User: A phenylalanine on a helix sits among the hydrophobic residues of this site. The target is a bacterial mRNA interferase toxin of the RelE/StbE family, from a type II toxin-antitoxin system, and the binder is a nanobody.

Target sequence: MYTLSWSNGFRRGFKKATRKDPVLQEKIFSALEKLSREPFDPSLKAHKLHGKLIGLWACQVEYDCRIVFTFDKDPDSGKDLIVLVDIGKHDEVY

Starting nanobody: EVQLVESGGGLVQAGGSLRLFCAASGFTGNILLMAWLRQAPGKRREWVADINIFEFEYYADSVRDRFTISRDNAKNTVSLQMNSLKPEDTAIYFCAARPFSGSGPLRDEDALKHWGQGTQVTVSS

Predicted structure:
């Protein structure tokens, strides 16, 4: 199981994506639960990003909503981390 | 073992203020939502305020603009600043937490798996 952490960019993207869409907010939290427990669950369609985004991953919340993240480890506790980097429409996060 | 402990309740005159605190311990992962609910004598429990893991806030209409919820993720605490208190705010206030589990509506009491013991707030006329 992974502990989630997040950037200010992710917080802003979350606010933008969910401001007028409470159903999407629920789907994002469901995806985050699954991501923290089983990041390679086939339903997430997690994949590595390339080019300028090398070292990052993306997964799908719904057909037009993606979460950009990376894996890390907390040096103090040794806990496995997922660092949430960005969220939004496919064209906005790539 | 997950534990939630409320504090800060008491007796206050109408128009006054109180700040409630809730300390969470024993969680092994992230907490999706921390919430305050209240129950007055003879009434159904009602949702007062909540704050999600990304610190976005929700307030019931009856407390909007008077109450402020905040969350300190480093200390695993949540607080409820209650200003301009009215006699109808008199109730037992419960801190509750929703872990990352299940699906469905965000504000679902059945999804609040962890509850504190409650703290009494009494607002006199």
């Amino acid at each position: 199981m992974y502990t989630l952490s997040w950037s200010n960019g992710f917080r802003r993207g979350f606010k933008k994506a969910t401001r007028k869409d409470p159903v999407l907010q629920e789907k994002i939290f469901s995806a985050l639960e699954k991501l923290s427990r089983e990041p390679f669950d086939p339903s997430l369609k997690a994949h590595k990003l390339h080019g300028k985004l090398i070292g990052l991953w993306a997964c799908q919340v719904e057909y037009d909503c993606r979460i950009v993240f990376t894996f890390d480890k907390d040096p103090d506790s040794g806990k496995d981390l997922i660092v949430l980097v960005d969220i939004g429409k496919h064209d906005e996060v790539y | 073992e997950v534990q939630l402990v409320e504090s800060g309740g008491g007796l206050v005159q109408a128009g006054g203020s109180l700040r409630l605190f809730c300390a969470a311990s024993g969680f092994t992962g992230n907490i999706l939502l921390m919430a305050w609910l209240r129950q007055a004598p003879g009434k159904r429990r009602e949702w007062v305020a909540d704050i999600n893991i990304f610190e976005f806030e929700y307030y019931a209409d009856s407390v909007r603009d008077r109450f402020t919820i905040s969350r300190d993720n480093a200390k695993n605490t949540v607080s409820l600043q209650m200003n301009s208190l009215k006699p109808e705010d008199t109730a037992i206030y419960f801190c509750a937490a929703r872990p990352f589990s299940g699906s469905g509506p965000l504000r679902d009491e059945d999804a609040l798996k962890h509850w504190g013991q409650g703290t009494q707030v009494t607002v006199s006329s």

How do the two meet?

Advisor: That phenylalanine is target Phe29, with each chain numbered sequentially rather than by an antibody scheme. Binder Leu32 in CDR1, Asn52 and Phe54 in CDR2, and Leu106 in CDR3 all lie against it. Every structure and every effect on binding described here is computed, not measured.

User: What does changing binder phenylalanine 100 to isoleucine do?

Advisor: Predicted binding is reduced. Phe100, in CDR3, rests against target Leu4, Leu32 and Glu33. The mutant has no reliable placement, so its contacts are unknown, but isoleucine may be too small to span that patch.

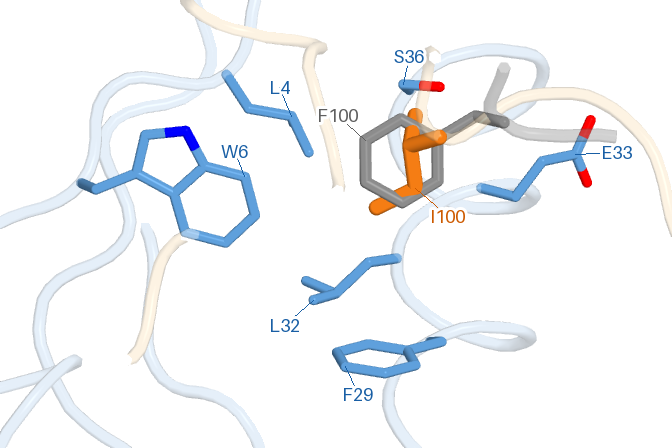
Phenylalanine 100 to isoleucine near target Leu4, Leu32 and Glu33, with the old side chain gray, the new one orange and target residues blue. Only one of the repeated predictions is pictured each time, with dashes for its possible hydrogen bonds; the description keeps to bonds found in a majority of the models.

User: And phenylalanine 56 to tryptophan, in CDR2?

Advisor: This reduces predicted binding. Phe56 lies along target Arg11, Phe14 and Lys15. The larger ring may fit poorly against that helix, though the modelled complex is too uncertain to show it.

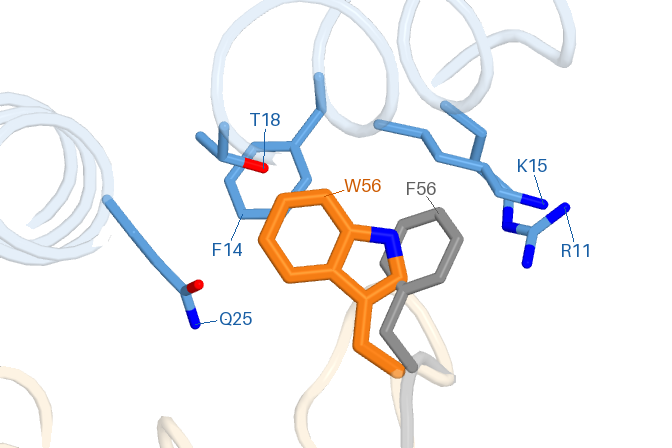
Phenylalanine 56 to tryptophan, overlaid on the earlier design's pose, beside target Arg11, Phe14 and Lys15.

User: What about binder leucine 32 to histidine?

Advisor: Predicted binding is reduced, and no dependable pose emerges. The leucine touches target Phe29, whose ring plausibly suits a more hydrophobic partner than histidine.

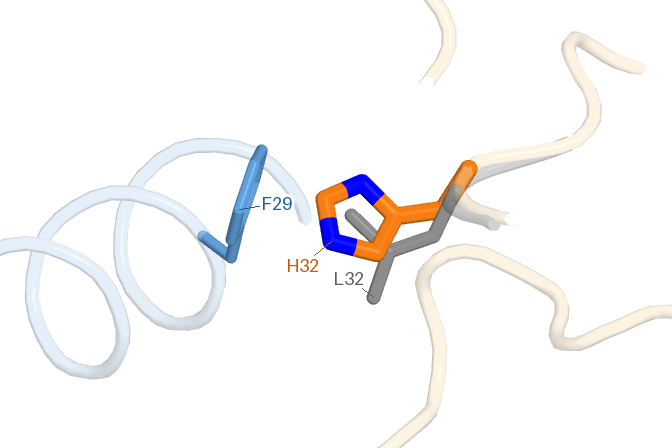
Leucine 32 to histidine, overlaid on the earlier design's pose, beside target Phe29.

User: How does leucine 106 to valine fare?

Advisor: The mutant's predicted binding is reduced. Leu106 also reaches target Phe29. Valine is a carbon shorter and may fall short of the surface, but its position cannot be trusted.

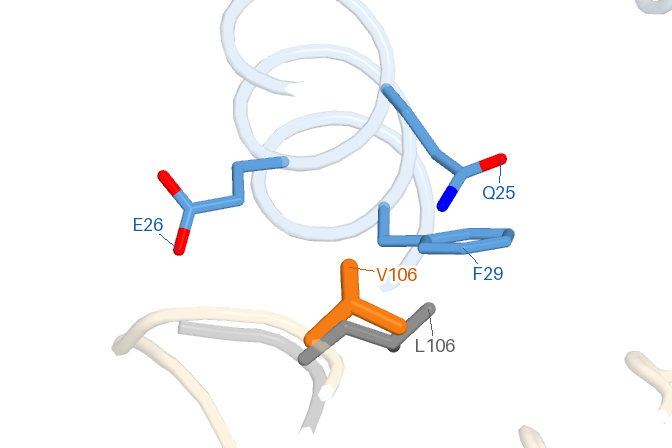
Leucine 106 to valine, with target Gln25, Glu26 and Phe29.

User: Suppose a mutant combines phenylalanine 54 to arginine with phenylalanine 56 to glutamate.

Advisor: Together they reduce predicted binding. Phe54 occupies a pocket of target Trp6, Phe10, Phe14, Phe29, Leu32 and Leu84, and makes a backbone hydrogen bond to Arg11. Charges probably suit neither that pocket nor Phe56's spot beside target Phe14, but the pose is unresolved and the two effects cannot be separated.

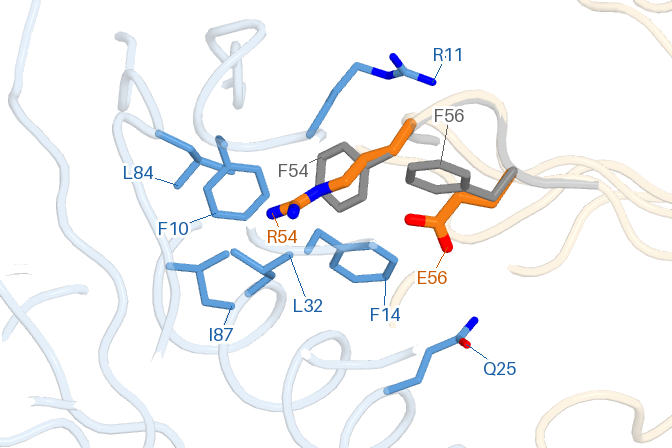
Phenylalanine 54 to arginine and phenylalanine 56 to glutamate, overlaid on the earlier design's pose, near target Phe10, Arg11 and Phe14.

User: And phenylalanine 54 to serine with phenylalanine 56 to tryptophan?

Advisor: Predicted binding is again reduced, with no credible complex. A small, polar serine would leave Phe54's pocket mostly empty. However, the tryptophan is unfavorable by itself, so serine's share is unclear.

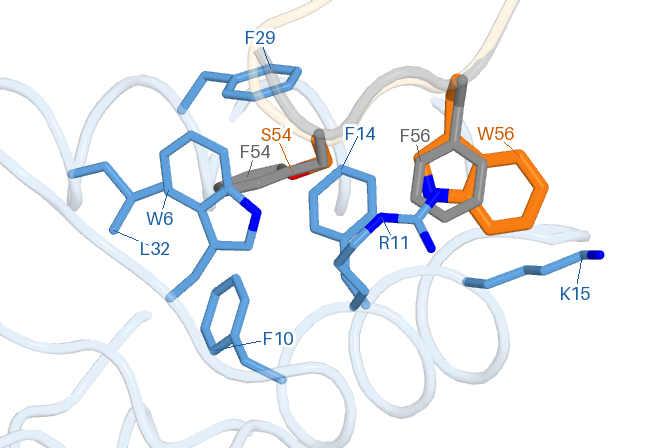
Phenylalanine 54 to serine and phenylalanine 56 to tryptophan, overlaid on the earlier design's pose, near target Trp6, Phe14 and Lys15.

User: What happens with phenylalanine 54 to valine alone?

Advisor: It reduces predicted binding and leaves the docking uncertain. Valine is hydrophobic but probably cannot reach the pocket walls that the ring touches.

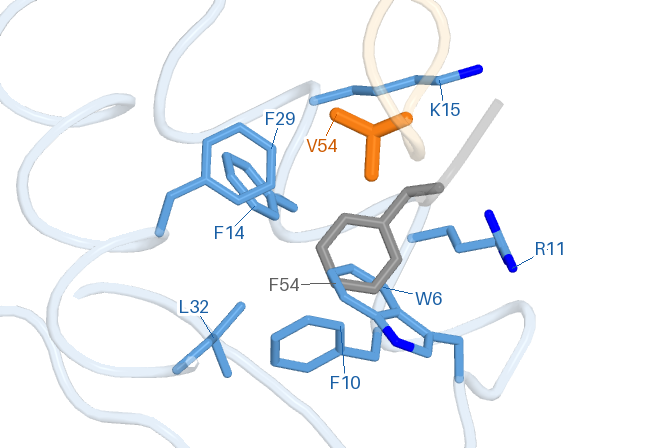
Phenylalanine 54 to valine among target Trp6, Phe10, Phe14 and Phe29.

User: How about binder leucine 32 to aspartate with phenylalanine 56 to methionine?

Advisor: Predicted binding is reduced for the pair. Aspartate brings a charge to where leucine meets target Phe29, while methionine replaces the ring beside target Phe14. The mutant cannot be placed reliably, and either substitution could contribute.

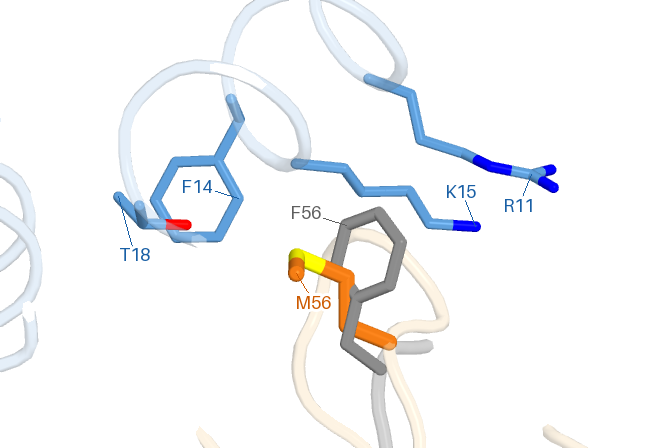
Phenylalanine 56 to methionine, with target Arg11, Phe14, Lys15 and Thr18.

User: And phenylalanine 54 to isoleucine?

Advisor: Here too, predicted binding is reduced. No clear pose emerges, but a branched chain, even one larger than valine, seems a poor stand-in for a flat ring among the target's aromatics.

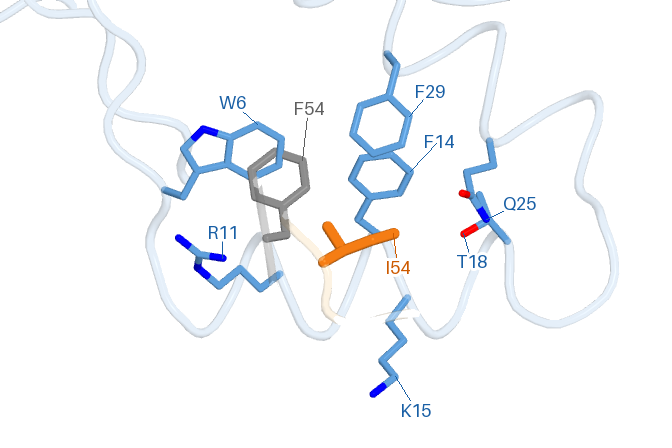
Phenylalanine 54 to isoleucine near target Trp6, Phe14 and Phe29.

User: What does phenylalanine 100 to glycine do?

Advisor: It reduces predicted binding, so the starting design is still the current lead. Glycine has no side chain to cover target Leu4, Leu32 and Glu33, and may loosen CDR3. The resulting arrangement is uncertain.

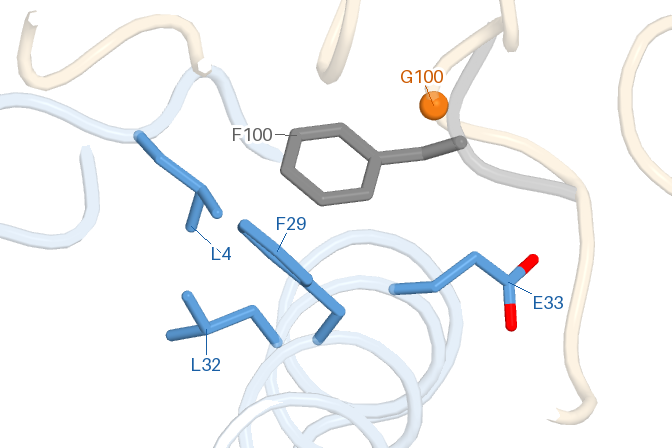
Phenylalanine 100 to glycine, with target Leu4, Phe29, Leu32 and Glu33.

User: What about asparagine 30 to glutamine, in CDR1?

Advisor: Predicted binding is greatly improved, and this mutant becomes the current lead. Like asparagine, glutamine touches target Leu4 and hydrogen bonds to its backbone in a strand. Elsewhere, binder Leu106 gains contact with target Gln25. The extra methylene may let the nanobody settle better while keeping the bond, but the contacts do not explain so large a gain.

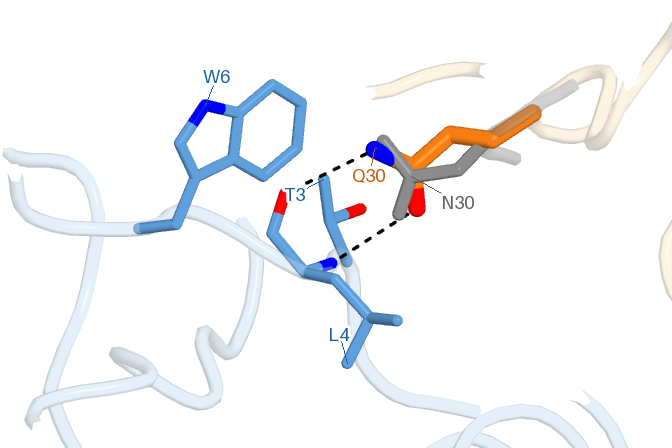
Asparagine 30 to glutamine beside target Thr3, Leu4 and Trp6.

User: With Gln30 in place, how does leucine 106 to asparagine fare?

Advisor: Predicted binding is sharply reduced. In the current lead, Leu106 lies against target Gln25, Glu26 and Phe29, with a backbone hydrogen bond to Glu26. Asparagine keeps only the Phe29 contact, suggesting that leucine's nonpolar bulk holds the loop against this helix.

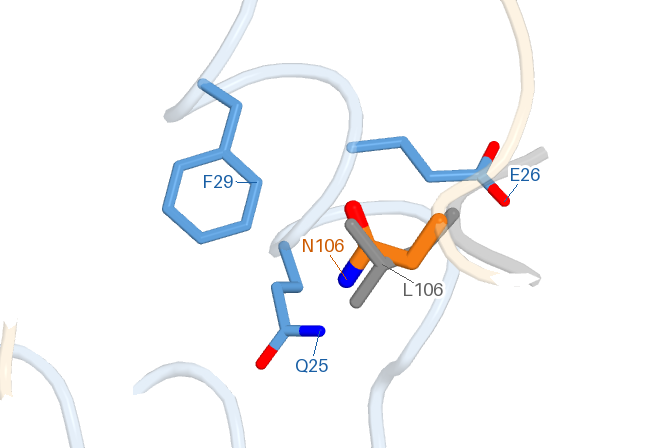
Leucine 106 to asparagine, with target Gln25, Glu26 and Phe29.

User: And phenylalanine 54 to glycine?

Advisor: That greatly reduces predicted binding, and no trustworthy pose remains. Removing the whole side chain presumably vacates the hydrophobic pocket.

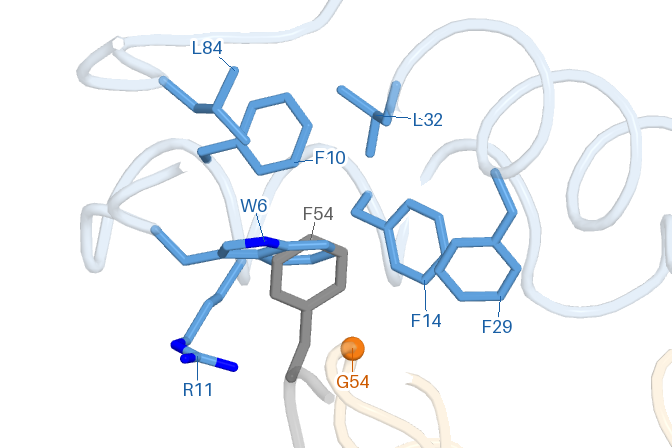
Phenylalanine 54 to glycine among target Trp6, Phe10, Phe14, Phe29 and Leu84.

User: What follows from asparagine 52 to aspartate?

Advisor: Predicted binding is improved, and Asp52 joins Gln30 in the current lead. Both the old and new side chains touch target Phe29, so the contacts offer no explanation. The negative charge might complement the site's arginines and lysine.

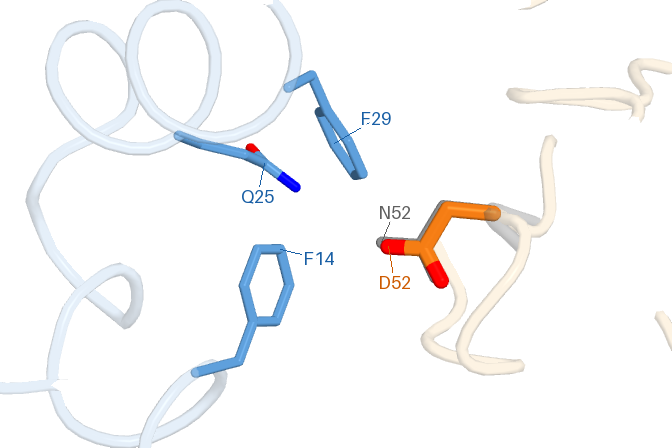
Asparagine 52 to aspartate near target Phe14, Gln25 and Phe29.

User: How about binder leucine 32 to tyrosine with phenylalanine 56 to methionine?

Advisor: Predicted binding is essentially unchanged, so neither is carried forward. Tyr32 keeps the contact with target Phe29, while Met56 retains target Phe14 and Lys15 and trades Arg11 for Arg19. Binder Asp52 gains contact with target Phe14 and a hydrogen bond to Gln25. Target Arg11 forms a salt bridge with binder Glu55 but loses its backbone hydrogen bond with Phe54. These gains and losses may cancel.

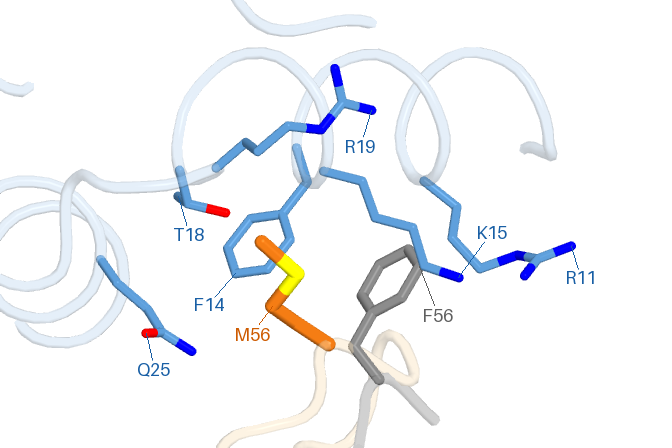
Phenylalanine 56 to methionine, with target Arg11, Phe14, Lys15 and Arg19.

User: And glutamine 30 to serine with isoleucine 53 to tryptophan?

Advisor: Predicted binding is greatly reduced. Gln30 touches target Thr3 and Leu4 and bonds to the Leu4 backbone, while Ile53 in CDR2 leans on target Trp6. Serine may be too short and tryptophan too bulky, but the mutant's pose is unsettled and neither is tested alone.

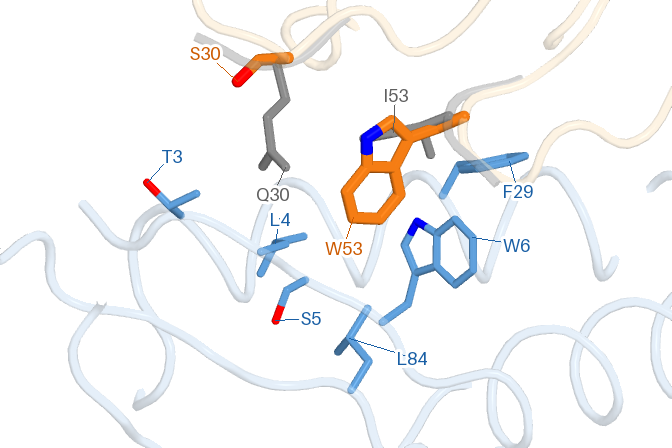
Glutamine 30 to serine and isoleucine 53 to tryptophan near target Thr3, Leu4 and Trp6.

User: What about isoleucine 53 to methionine with phenylalanine 56 to methionine?

Advisor: The pair improves predicted binding, and both enter the current lead. Met53 keeps target Trp6 and also reaches Phe29, while Met56 again exchanges Arg11 for Arg19. Binder Asp52 adds target Phe14 and a hydrogen bond to Gln25, Leu106 shifts from target Phe29 to Glu26, and Phe54 loses its backbone bond to Arg11. Flexible, unbranched side chains may help CDR2 fit, though neither substitution can take the credit alone.

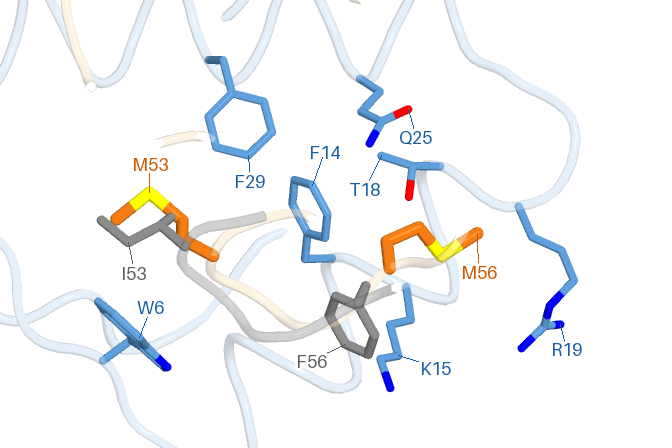
Isoleucine 53 to methionine and phenylalanine 56 to methionine, with target Trp6, Phe14, Arg19 and Phe29.

User: What does returning aspartate 52 to asparagine do?

Advisor: Predicted binding is reduced, so Asp52 stays. Asparagine still touches target Phe29 but loses Phe14 and the hydrogen bond to Gln25, while binder Leu106 regains Phe29. The carboxylate may be the better partner for Gln25's amide.

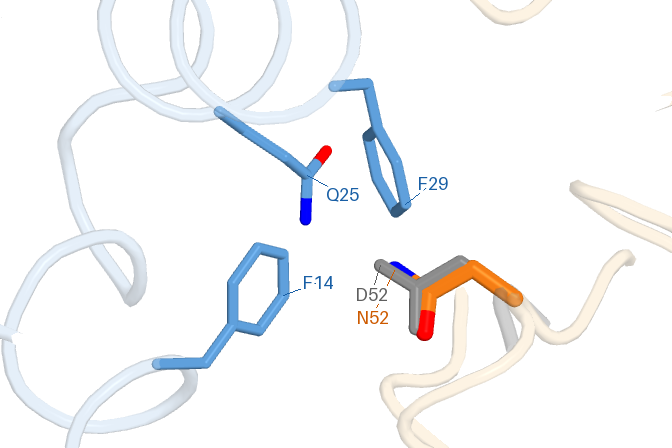
Aspartate 52 to asparagine near target Phe14, Gln25 and Phe29.

User: Which design ranks highest overall?

Advisor: The one carrying Gln30, Asp52, Met53 and Met56. Its predicted binding is greatly improved over the start, and its interface is modelled with confidence.

Its sequence: EVQLVESGGGLVQAGGSLRLFCAASGFTGQILLMAWLRQAPGKRREWVADIDMFEMEYYADSVRDRFTISRDNAKNTVSLQMNSLKPEDTAIYFCAARPFSGSGPLRDEDALKHWGQGTQVTVSS

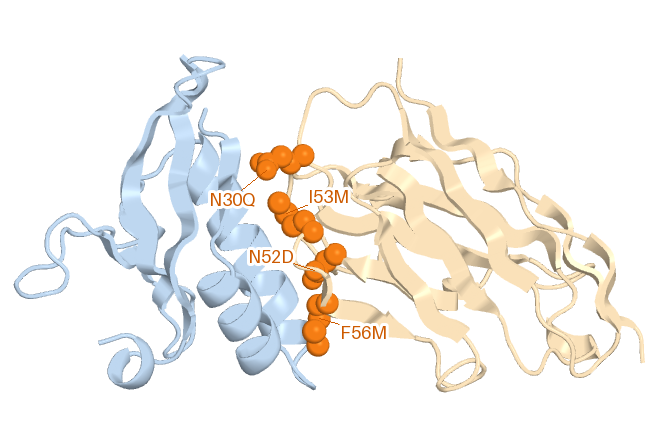
The whole final complex, with the target pale blue, the binder pale orange and the side chains that differ from the start as orange spheres.

User: What does this target want from a binder?

Advisor: The predictions favor two aromatic anchors: binder Phe54 in the pocket around target Trp6, Phe14 and Phe29, and binder Phe100 over target Leu4, Leu32 and Glu33. They also favor glutamine at binder position 30 to bond with the target's strand backbone, aspartate at 52 to bond with target Gln25, and leucine at 106 against the helix. Methionines at 53 and 56 do well as a pair. Position 32 suits leucine, with tyrosine tolerated alongside Met56.

They disfavor smaller side chains at 54, 100 or 106, histidine at 32 and tryptophan at 56. Charges at 32, 54 or 56, and serine at 30 with tryptophan at 53, also look best avoided, though that evidence comes only from paired substitutions.